# Fitting an antibody to a helix and loop on a bacterial tautomerase

The surface this antibody covers is a compact patch on a bacterial protein of the tautomerase family. It runs along a helix bearing several arginines, through a short acidic loop, and into a greasy helical turn. Every structure and outcome here comes from computer prediction, and none has been confirmed by experiment.

Target sequence: MPHIAITMLPGRDMEKKKALARKLRAFVARELEVDALIVSVSVEDIPLDKWNESMARIPEGAILIPEQEKSEQGNGCKCCC

Starting binder, an antibody Fv: VH: QVQLVQSGAEVKKPGSSVKVSCKASGGTFENLQASWVRQAPGQGLEWMGWIMLLDENTNYAQKFQGRVIITADESSNTAYMELNSLKSEDTAVYYCAKLEIASDSSTGIILSIYSSIWGQGTMVTVSS VL: DIVLTQTPLSLPVSLGDQASISCRSSQSLVGSDGNSYLHWYLQKPGQSPKLLIYKATDRASGVPDRFSGSGSGTDFTLKISRVEAEDLGVYFCSQGLKIKTITFGAGTKLELK

Predicted structure:
């Protein structure tokens, strides 16, 4: 019944995606006090050039914890890089 | 039909450890959800702990906390119970049982757990 | 901890009798769905326990209809309408409310005469 839909940039292999999915299923099952058997997880790779489009499909108000942008310093010098 | 087959009887000395295995036969030990229960000679049933492998969760009875370790191996479809620092009062038959979950049909919330199919039991005798 | 108290501890019967076994819980076993989650097991002589009744009233697969469970909340009863020889043994009530601990009653020995 609960479904965890994960979208991410490409680059991880199937073994790493499955390991992540199992951990999320177990964690969500414990937090919601449901049987892990009824929890499903999907992992979808989204190319960078389609990322904003994929985020726009999420209903308004459903993003409970939005990503945080790092602030840029004004005209100050950055450390040697 | 699924049967749970446990490892054979063991004779142990005080202070040692025992590890009992429990494997499904005639089917799979689905999701490796197991409960461990022991019965001393002439006594009732005493719950030791359970494992829910897919939930990555275990729980132990307070009496055995620190002495019991329950594990499962998905690749071999086997559950295990290890009891450390054995005493003569640990002489008992040790059972594994398939753990079942009863849930609220509308929410999926777990309401109860219970044991369905039991293994044949493993006699562990602790004597000097 | 939830304590289960069974009465009687020994129940002598003749074959064909009706038998009645009580289990009382120290806390309510009612789930959020309104059902009561008490379970019954039979251990026949020399055998491992077997599930008879789950959720207070539901018979496990293969359990004859002469076995019936009743009760709710804290007070539960297992009845056998006509005792047969294969019904002899020790009956245990059990609880496993939510996903916490499992406890058993002390058992009721159903025996001849």
């Amino acid at each position: 019944m609960p479904h965890i839909a994960i979208t991410m940039l490409p680059g991880r292999d199937m073994e790493k995606k499955k390991a992540l999915a199992r951990k999320l299923r177990a964690f969500v099952a414990r937090e919601l006090e449901v049987d892990a058997l009824i929890v499903s997880v999907s992992v979808e790779d989204i190319p960078l050039d389609k990322w904003n489009e994929s985020m726009a499909r999420i209903p308004e108000g459903a993003i409970l914890i939005p990503e945080q942008e790092k602030s840029e310093q004004g005209n100050g010098c950055k450390c040697c890089c | 039909q699924v049967q749970l087959v446990q490892s054979g009887a063991e004779v142990k000395k005080p202070g040692s450890s025992v590890k009992v295995s429990c494997k499904a036969s005639g089917g799979t030990f689905e999701n490796l959800q197991a409960s461990w229960v022991r019965q001393a000679p002439g006594q009732g049933l005493e719950w030791m702990g359970w494992i829910m492998l897919l939930d990555e969760n275990t729980n132990y009875a307070q009496k055995f906390q620190g002495r019991v370790i329950i594990t499962a191996d998905e690749s071999s479809n086997t559950a295990y119970m290890e009891l450390n620092s054995l005493k003569s009062e640990d002489t008992a038959v040790y059972y594994c049982a398939k753990l079942e979950i009863a849930s609220d049909s509308s929410t999926g919330i777990i309401l109860s757990i219970y044991s369905s199919i039991w293994g044949q039991g493993t006699m562990v005798t602790v004597s000097s | 901890d939830i304590v289960l108290t069974q009465t009687p501890l020994s129940l002598p019967v003749s074959l064909g009798d009706q038998a009645s076994i009580s289990c009382r819980s120290s806390q309510s076993l009612v789930g959020s769905d309104g059902n009561s989650y008490l379970h019954w097991y039979l251990q026949k002589p020399g055998q491992s326990p077997k599930l008879l009744i789950y959720k207070a009233t539901d018979r496990a697969s293969g359990v004859p209809d002469r076995f019936s469970g009743s009760g709710s909340g804290t007070d539960f009863t297992l009845k056998i309408s006509r005792v047969e020889a294969e019904d002899l043994g020790v009956y245990f009530c059990s609880q496993g409310l939510k996903i916490k601990t499992i406890t058993f009653g002390a058992g009721t020995k159903l025996e001849l005469k």

Binder residues carry H: for the heavy chain or L: for the light chain, and target residues have no prefix. Numbering is sequential along each chain. On the target, the helix supplies Arg25, Ala26 and Arg30, the loop is Glu33, Val34 and Asp35, and the turn holds Ala36, Leu37 and Ile38.

Each trial makes one or more substitutions in the incumbent, the best design so far, and is judged against it.

## Around Asp35 and the helical turn

Q: H:Gly108, in CDR-H3, brushes Glu33, Val34, Asp35 and Ile38. Does asparagine in place of H:Gly108 raise, lower or preserve predicted binding?

A: It lowers it, and the starting design remains the incumbent. The variant has no reliable modelled position on the target. Glycine takes little room and allows unusual backbone angles, and this spot may need either property.

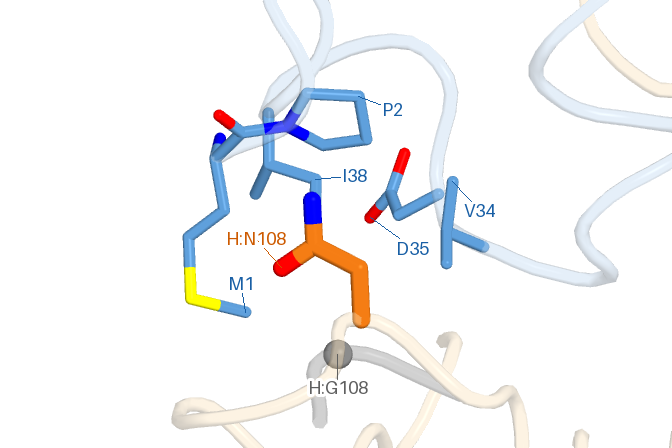
Asparagine in place of H:Gly108, laid onto the earlier pose near Val34, Asp35 and Ile38, with the old side chain gray, the new one orange and target residues blue. In every panel, a dashed line is a polar contact in that particular model; the discussion ignores those that don't recur across predictions.

Q: H:Gln33, in CDR-H1, only just reaches Asp35. With arginine in place of H:Gln33, would the binder lose grip on the target?

A: No, its predicted grip tightens, and this variant becomes the incumbent. H:Arg33 forms a salt bridge with Asp35. In CDR-H2, H:Asp55 gains a hydrogen bond to the backbone of Ala36, and the backbone of H:Glu56 gains one to Arg30. Arginine's length and positive charge suit an exposed carboxylate, and the pairing probably steadies the neighbouring loop too.

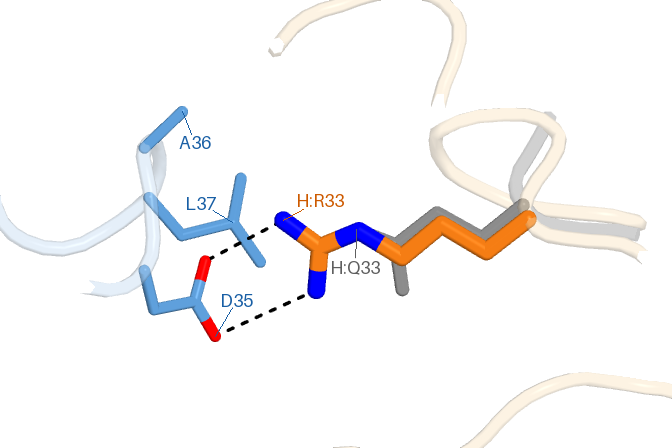
Arginine in place of H:Gln33, beside Asp35, Ala36 and Leu37.

Q: H:Asn31 rests on Leu37, and H:Gly108 skims the acidic loop and Ile38. H:Ile110 lies against Glu33 and Val34, with a backbone-to-backbone hydrogen bond to Glu33. Is it bad news to combine leucine in place of H:Asn31, isoleucine in place of H:Gly108 and glycine in place of H:Ile110?

A: Yes, very bad news for predicted binding, and the incumbent stays. No convincing complex emerges. Adding bulk at H:108 while removing it at H:110 could upset the fit of CDR-H3, but this trial cannot divide the blame among its substitutions.

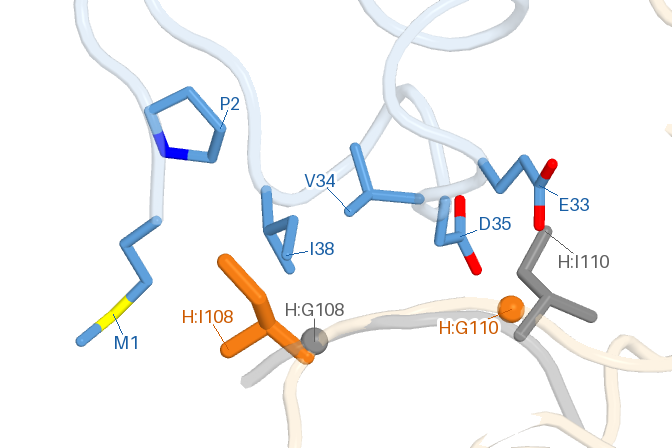
Isoleucine in place of H:Gly108 and glycine in place of H:Ile110, near Glu33, Val34, Asp35 and Ile38.

## The helix face and the edges of the patch

Q: H:Leu54 grazes Arg25 and Ala26, while H:Glu56 sits on Ala26 and bonds to Arg30 through its backbone. H:Gly108 still skims the loop. What happens to predicted binding with proline in place of H:Leu54, asparagine in place of H:Glu56 and alanine in place of H:Gly108?

A: It falls, so none of these is kept. H:Pro54 settles against Arg25, H:Asn56 makes no consistent contact, and H:Ala108 touches the target only lightly. H:Asp55 gains a salt bridge with Arg25 and contact with Ala26, and moves away from the like charge of Asp35, but it loses its hydrogen bonds to Arg30 and Ala36. CDR-H2 seems to shift along the helix, giving up more than it gains, though no single substitution can be held responsible.

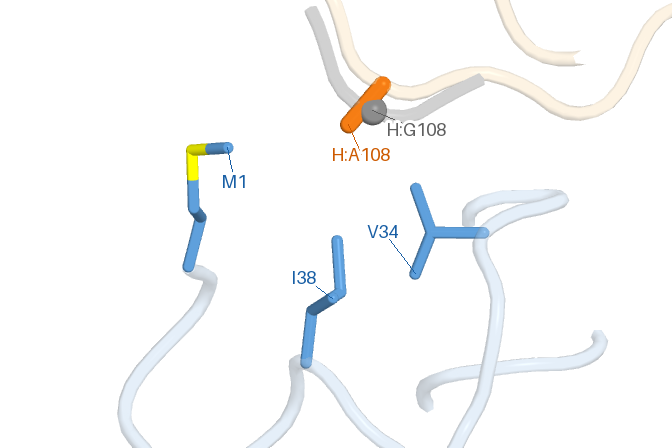
Alanine in place of H:Gly108, near Met1, Val34 and Ile38.

Q: H:Asp55 bonds to Arg30 through its own backbone, touches Ala36 and bonds to that residue's backbone, all close to the like charge of Asp35. Would proline in place of H:Asp55 cost the binder its grip?

A: Yes, the predicted grip loosens sharply, and the incumbent holds. The variant cannot be placed on the target with any certainty. Proline removes the negative charge, but it also constrains the backbone and has no hydrogen bond donor, which probably breaks the local network.

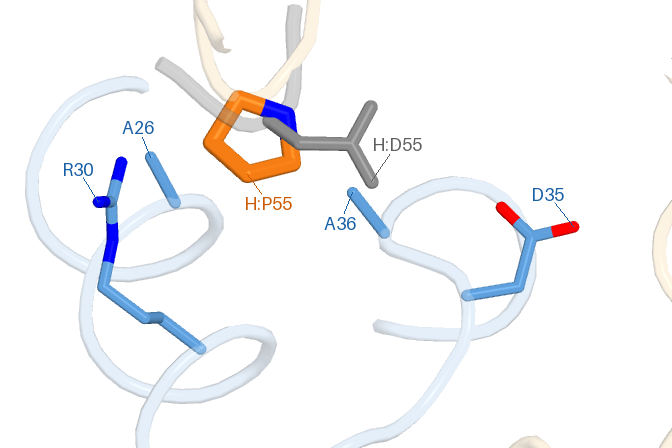
Proline in place of H:Asp55, among Ala26, Arg30, Asp35 and Ala36.

Q: H:Asn31 leans on Leu37. Is leucine in place of H:Asn31, on its own, bad news for predicted binding?

A: It is neither good nor bad, and the incumbent is retained. H:Leu31 has no lasting contact with the target, but H:Leu32 takes over at Leu37 and H:Leu54 closes on Arg25, which may compensate. This suggests that the earlier collapse involving H:Leu31 owes more to the substitutions at H:108 and H:110.

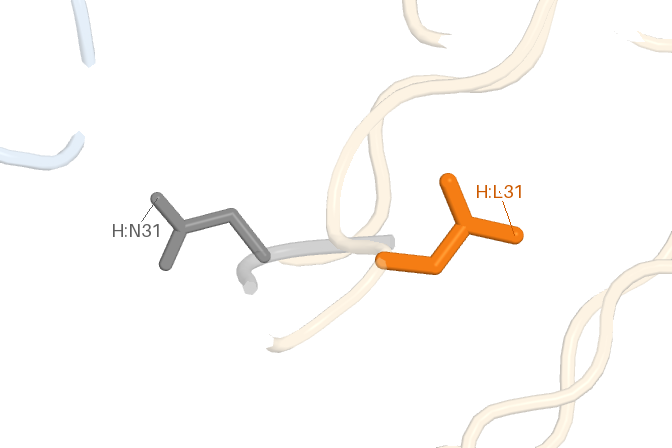
Leucine in place of H:Asn31, with the old binder laid onto the new pose and no target residue near enough to draw.

## The acidic loop

Q: H:Ile109 makes glancing contact with Leu32, Glu33 and Val34. Does phenylalanine in place of H:Ile109 raise, lower or preserve predicted binding?

A: It lowers it, and the substitution is dropped. H:Phe109 does press against Val34, but H:Asp55 loses its hydrogen bond to the Ala36 backbone. The bulky ring may nudge the binder out of register, so a local gain in contact comes at a cost elsewhere.

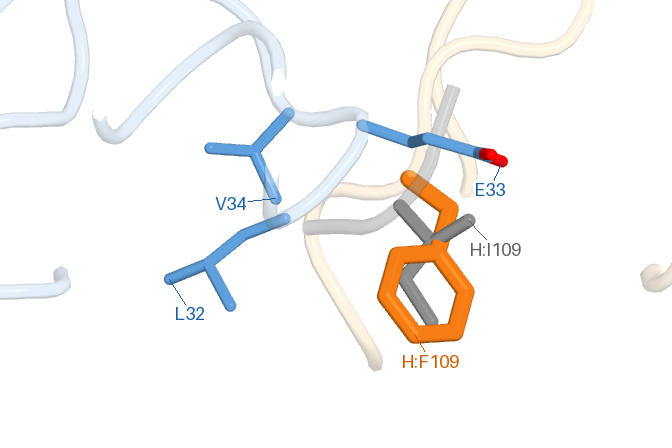
Phenylalanine in place of H:Ile109, beside Leu32, Glu33 and Val34.

Q: H:Arg33 holds the salt bridge to Asp35. With alanine in place of H:Arg33, would the binder lose grip?

A: Yes, its predicted grip weakens greatly, so arginine stays. No dependable binding arrangement appears. A methyl group offers neither reach nor charge, and either loss could explain the result.

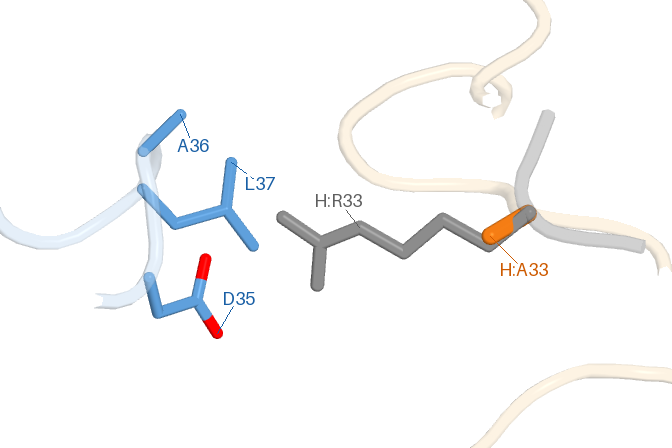
Alanine in place of H:Arg33, laid onto the earlier pose near Asp35, Ala36 and Leu37.

Q: Is leucine in place of H:Arg33, the partner of Asp35, bad news for the binder?

A: Yes, predicted binding drops steeply, and the incumbent is unchanged. Again the complex is too uncertain to read. Leucine supplies more bulk than alanine to no avail, so Asp35 appears to need a polar partner, preferably a positive one.

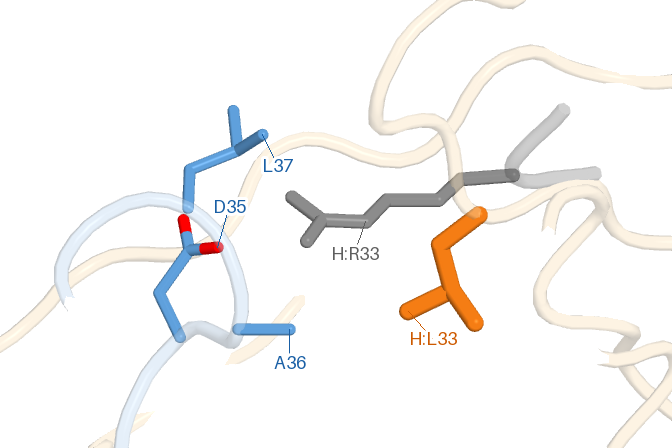
Leucine in place of H:Arg33, laid onto the earlier pose near Asp35, Ala36 and Leu37.

Q: H:Ile110 covers Glu33 and Val34 and pairs its backbone with that of Glu33. Which way does histidine in place of H:Ile110 move predicted binding?

A: Far down, and isoleucine is kept. The variant finds no trustworthy fit. Histidine could in principle make the same backbone bond, so the side chain probably matters. Branched, greasy isoleucine suits Val34 and favors an extended backbone, benefits that both histidine and the earlier glycine would weaken.

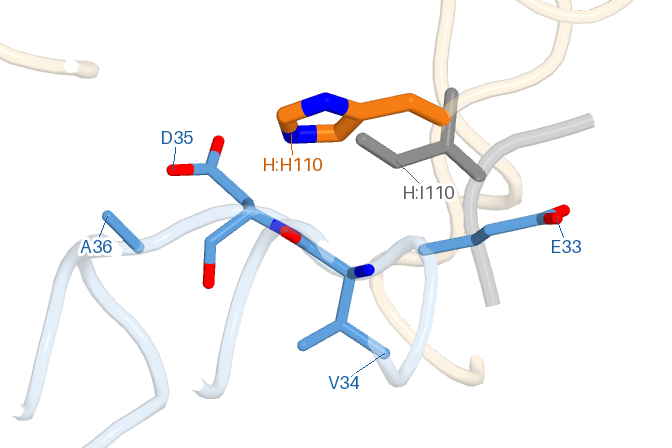
Histidine in place of H:Ile110, next to Glu33, Val34, Asp35 and Ala36.

## From Arg30 across to Ala36

Q: H:Asp55 hydrogen-bonds with Arg30 and Ala36 while sitting near the negative Asp35. Would asparagine in place of H:Asp55 loosen the binder's hold?

A: No, the predicted hold tightens, making this the new incumbent. H:Asn55 keeps those bonds and adds one to the backbone of Val34. L:Ile99, in CDR-L3, now meets Glu33, although H:Glu56 loses its backbone bond to Arg30. The likely advantage is that asparagine keeps aspartate's shape, sheds the repulsion from Asp35 and can donate hydrogen bonds to backbone carbonyls.

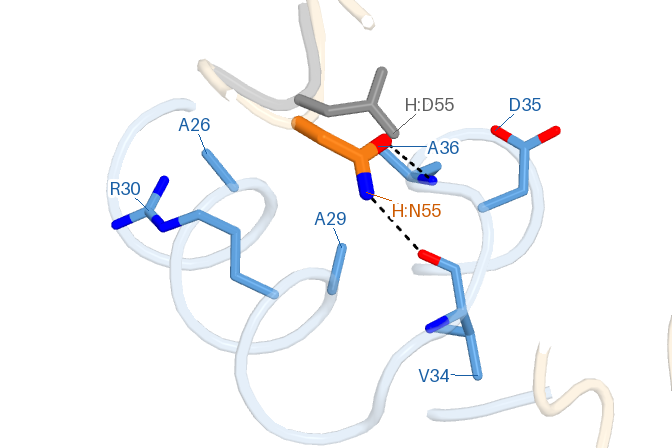
Asparagine in place of H:Asp55, among Arg30, Val34, Asp35 and Ala36.

Q: H:Asn57 lies against Arg30, H:Ile109 brushes Leu32, Glu33 and Val34, and L:Ile99 rests on Glu33. Is it bad news to combine aspartate in place of H:Asn57, lysine in place of H:Ile109 and tyrosine in place of L:Ile99?

A: No, it is good news for predicted binding, and all three enter the incumbent. H:Lys109 lies along Glu33 and forms a salt bridge with it. L:Tyr99 keeps the contact with Glu33, and H:Asp57 stays against Arg30, where its charge is complementary although no salt bridge appears. The new ion pair is a plausible contributor, but the gain belongs to the set.

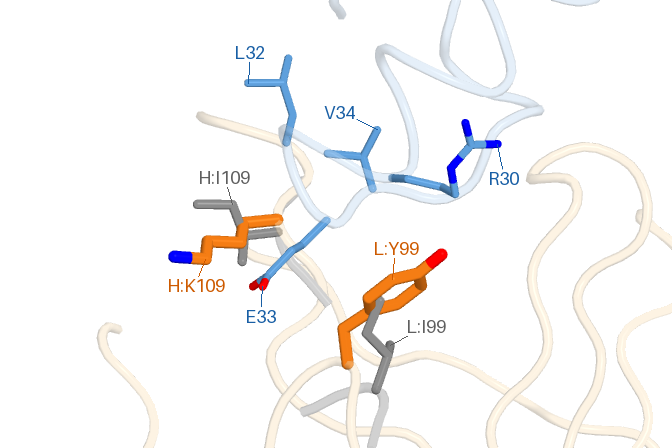
Lysine in place of H:Ile109 and tyrosine in place of L:Ile99, near Arg30, Leu32, Glu33 and Val34.

Q: H:Asn55 touches Ala36 and bonds to Arg30 and the backbones of Val34 and Ala36. Does serine in place of H:Asn55 raise, lower or preserve predicted binding?

A: It lowers it, so asparagine remains. H:Ser55 keeps only its backbone bond to Arg30, and H:Leu54 loses its close contact with Arg25. Being neutral is apparently not enough, since serine seems too short to reach the target's backbone.

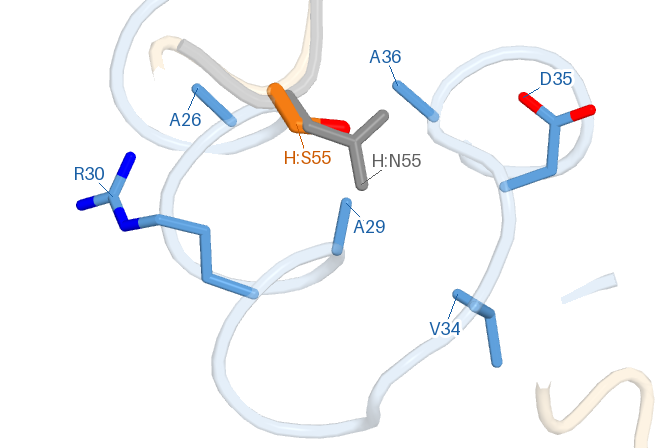
Serine in place of H:Asn55, among Arg30, Val34, Asp35 and Ala36.

## The carboxylates of Glu33 and Asp35

Q: L:Tyr99 sits against Glu33. With lysine in place of L:Tyr99, would the binder lose grip?

A: Yes, its predicted grip slackens, and tyrosine is retained. L:Lys99 makes no salt bridge with Glu33 and merely grazes Arg30. Glu33 already has a partner in H:Lys109, so another positive charge may add little, especially near an arginine, while the ring's contact surface is lost.

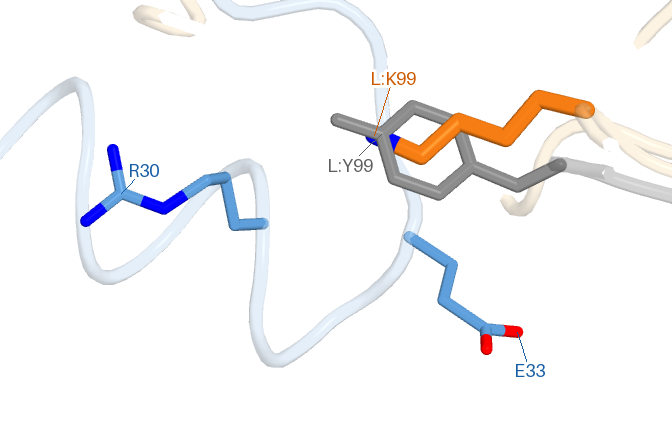
Lysine in place of L:Tyr99, near Arg30 and Glu33.

Q: H:Arg33 still pairs with Asp35. In the present incumbent, is leucine in place of H:Arg33 bad news?

A: Yes, predicted binding suffers badly, and the incumbent stands. As before, no credible complex forms. The contacts gained since the earlier leucine trial do not seem able to replace this salt bridge.

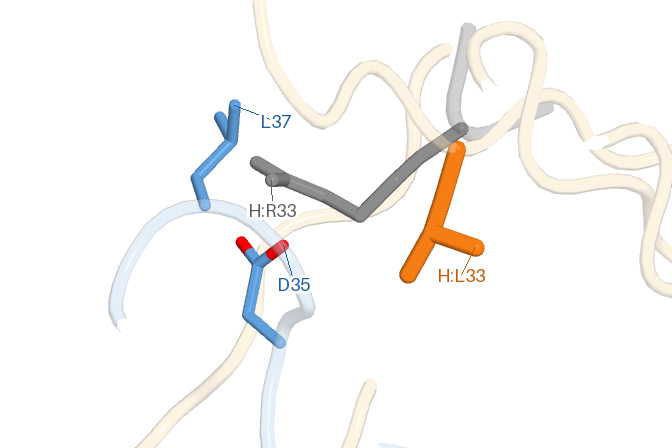
Leucine in place of H:Arg33, laid onto the earlier pose near Asp35 and Leu37.

## The whole interface

The best design overall carries H:Arg33, H:Asn55, H:Asp57, H:Lys109 and L:Tyr99. It is predicted to bind far better than the starting design, though confidence in its modelled interface is only moderate.

Its sequence: VH: QVQLVQSGAEVKKPGSSVKVSCKASGGTFENLRASWVRQAPGQGLEWMGWIMLLNEDTNYAQKFQGRVIITADESSNTAYMELNSLKSEDTAVYYCAKLEIASDSSTGKILSIYSSIWGQGTMVTVSS VL: DIVLTQTPLSLPVSLGDQASISCRSSQSLVGSDGNSYLHWYLQKPGQSPKLLIYKATDRASGVPDRFSGSGSGTDFTLKISRVEAEDLGVYFCSQGLKYKTITFGAGTKLELK

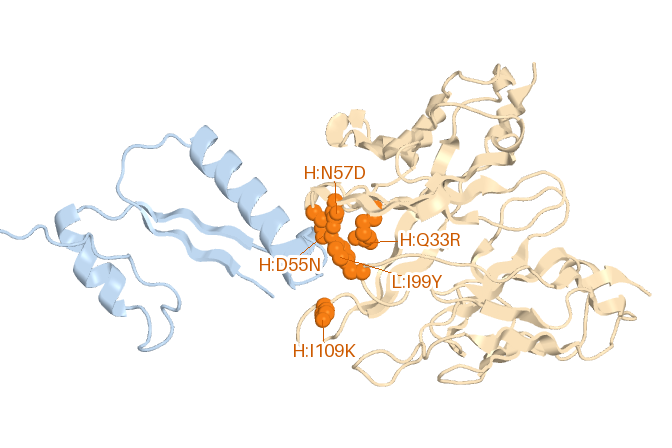
The whole final complex, with the target pale blue, the binder pale orange and side chains that differ from the start as orange spheres.

The predictions favor a binder built around the acidic loop. Asp35 wants a long, positive side chain at H:33, and arginine there has the firmest support of any choice. H:110 is best left as isoleucine, covering Glu33 and Val34 while its backbone pairs with Glu33. H:55 calls for a neutral amide long enough to reach the backbones of Val34 and Ala36.

Around that core, the favored design meets Glu33 with lysine at H:109 and tyrosine at L:99, and Arg30 with aspartate at H:57, although the benefit of these three is shown only together. Glycine is the safest choice at H:108, while H:31 tolerates leucine as well as asparagine.

The computed outcomes argue against a nonpolar side chain at H:33, histidine at H:110, phenylalanine at H:109 and lysine at L:99. At H:55, they disfavor proline, a short serine or a negative charge beside Asp35. Above all, they warn against gaining a contact at the expense of the hydrogen bonds that tie the binder to the target's backbone.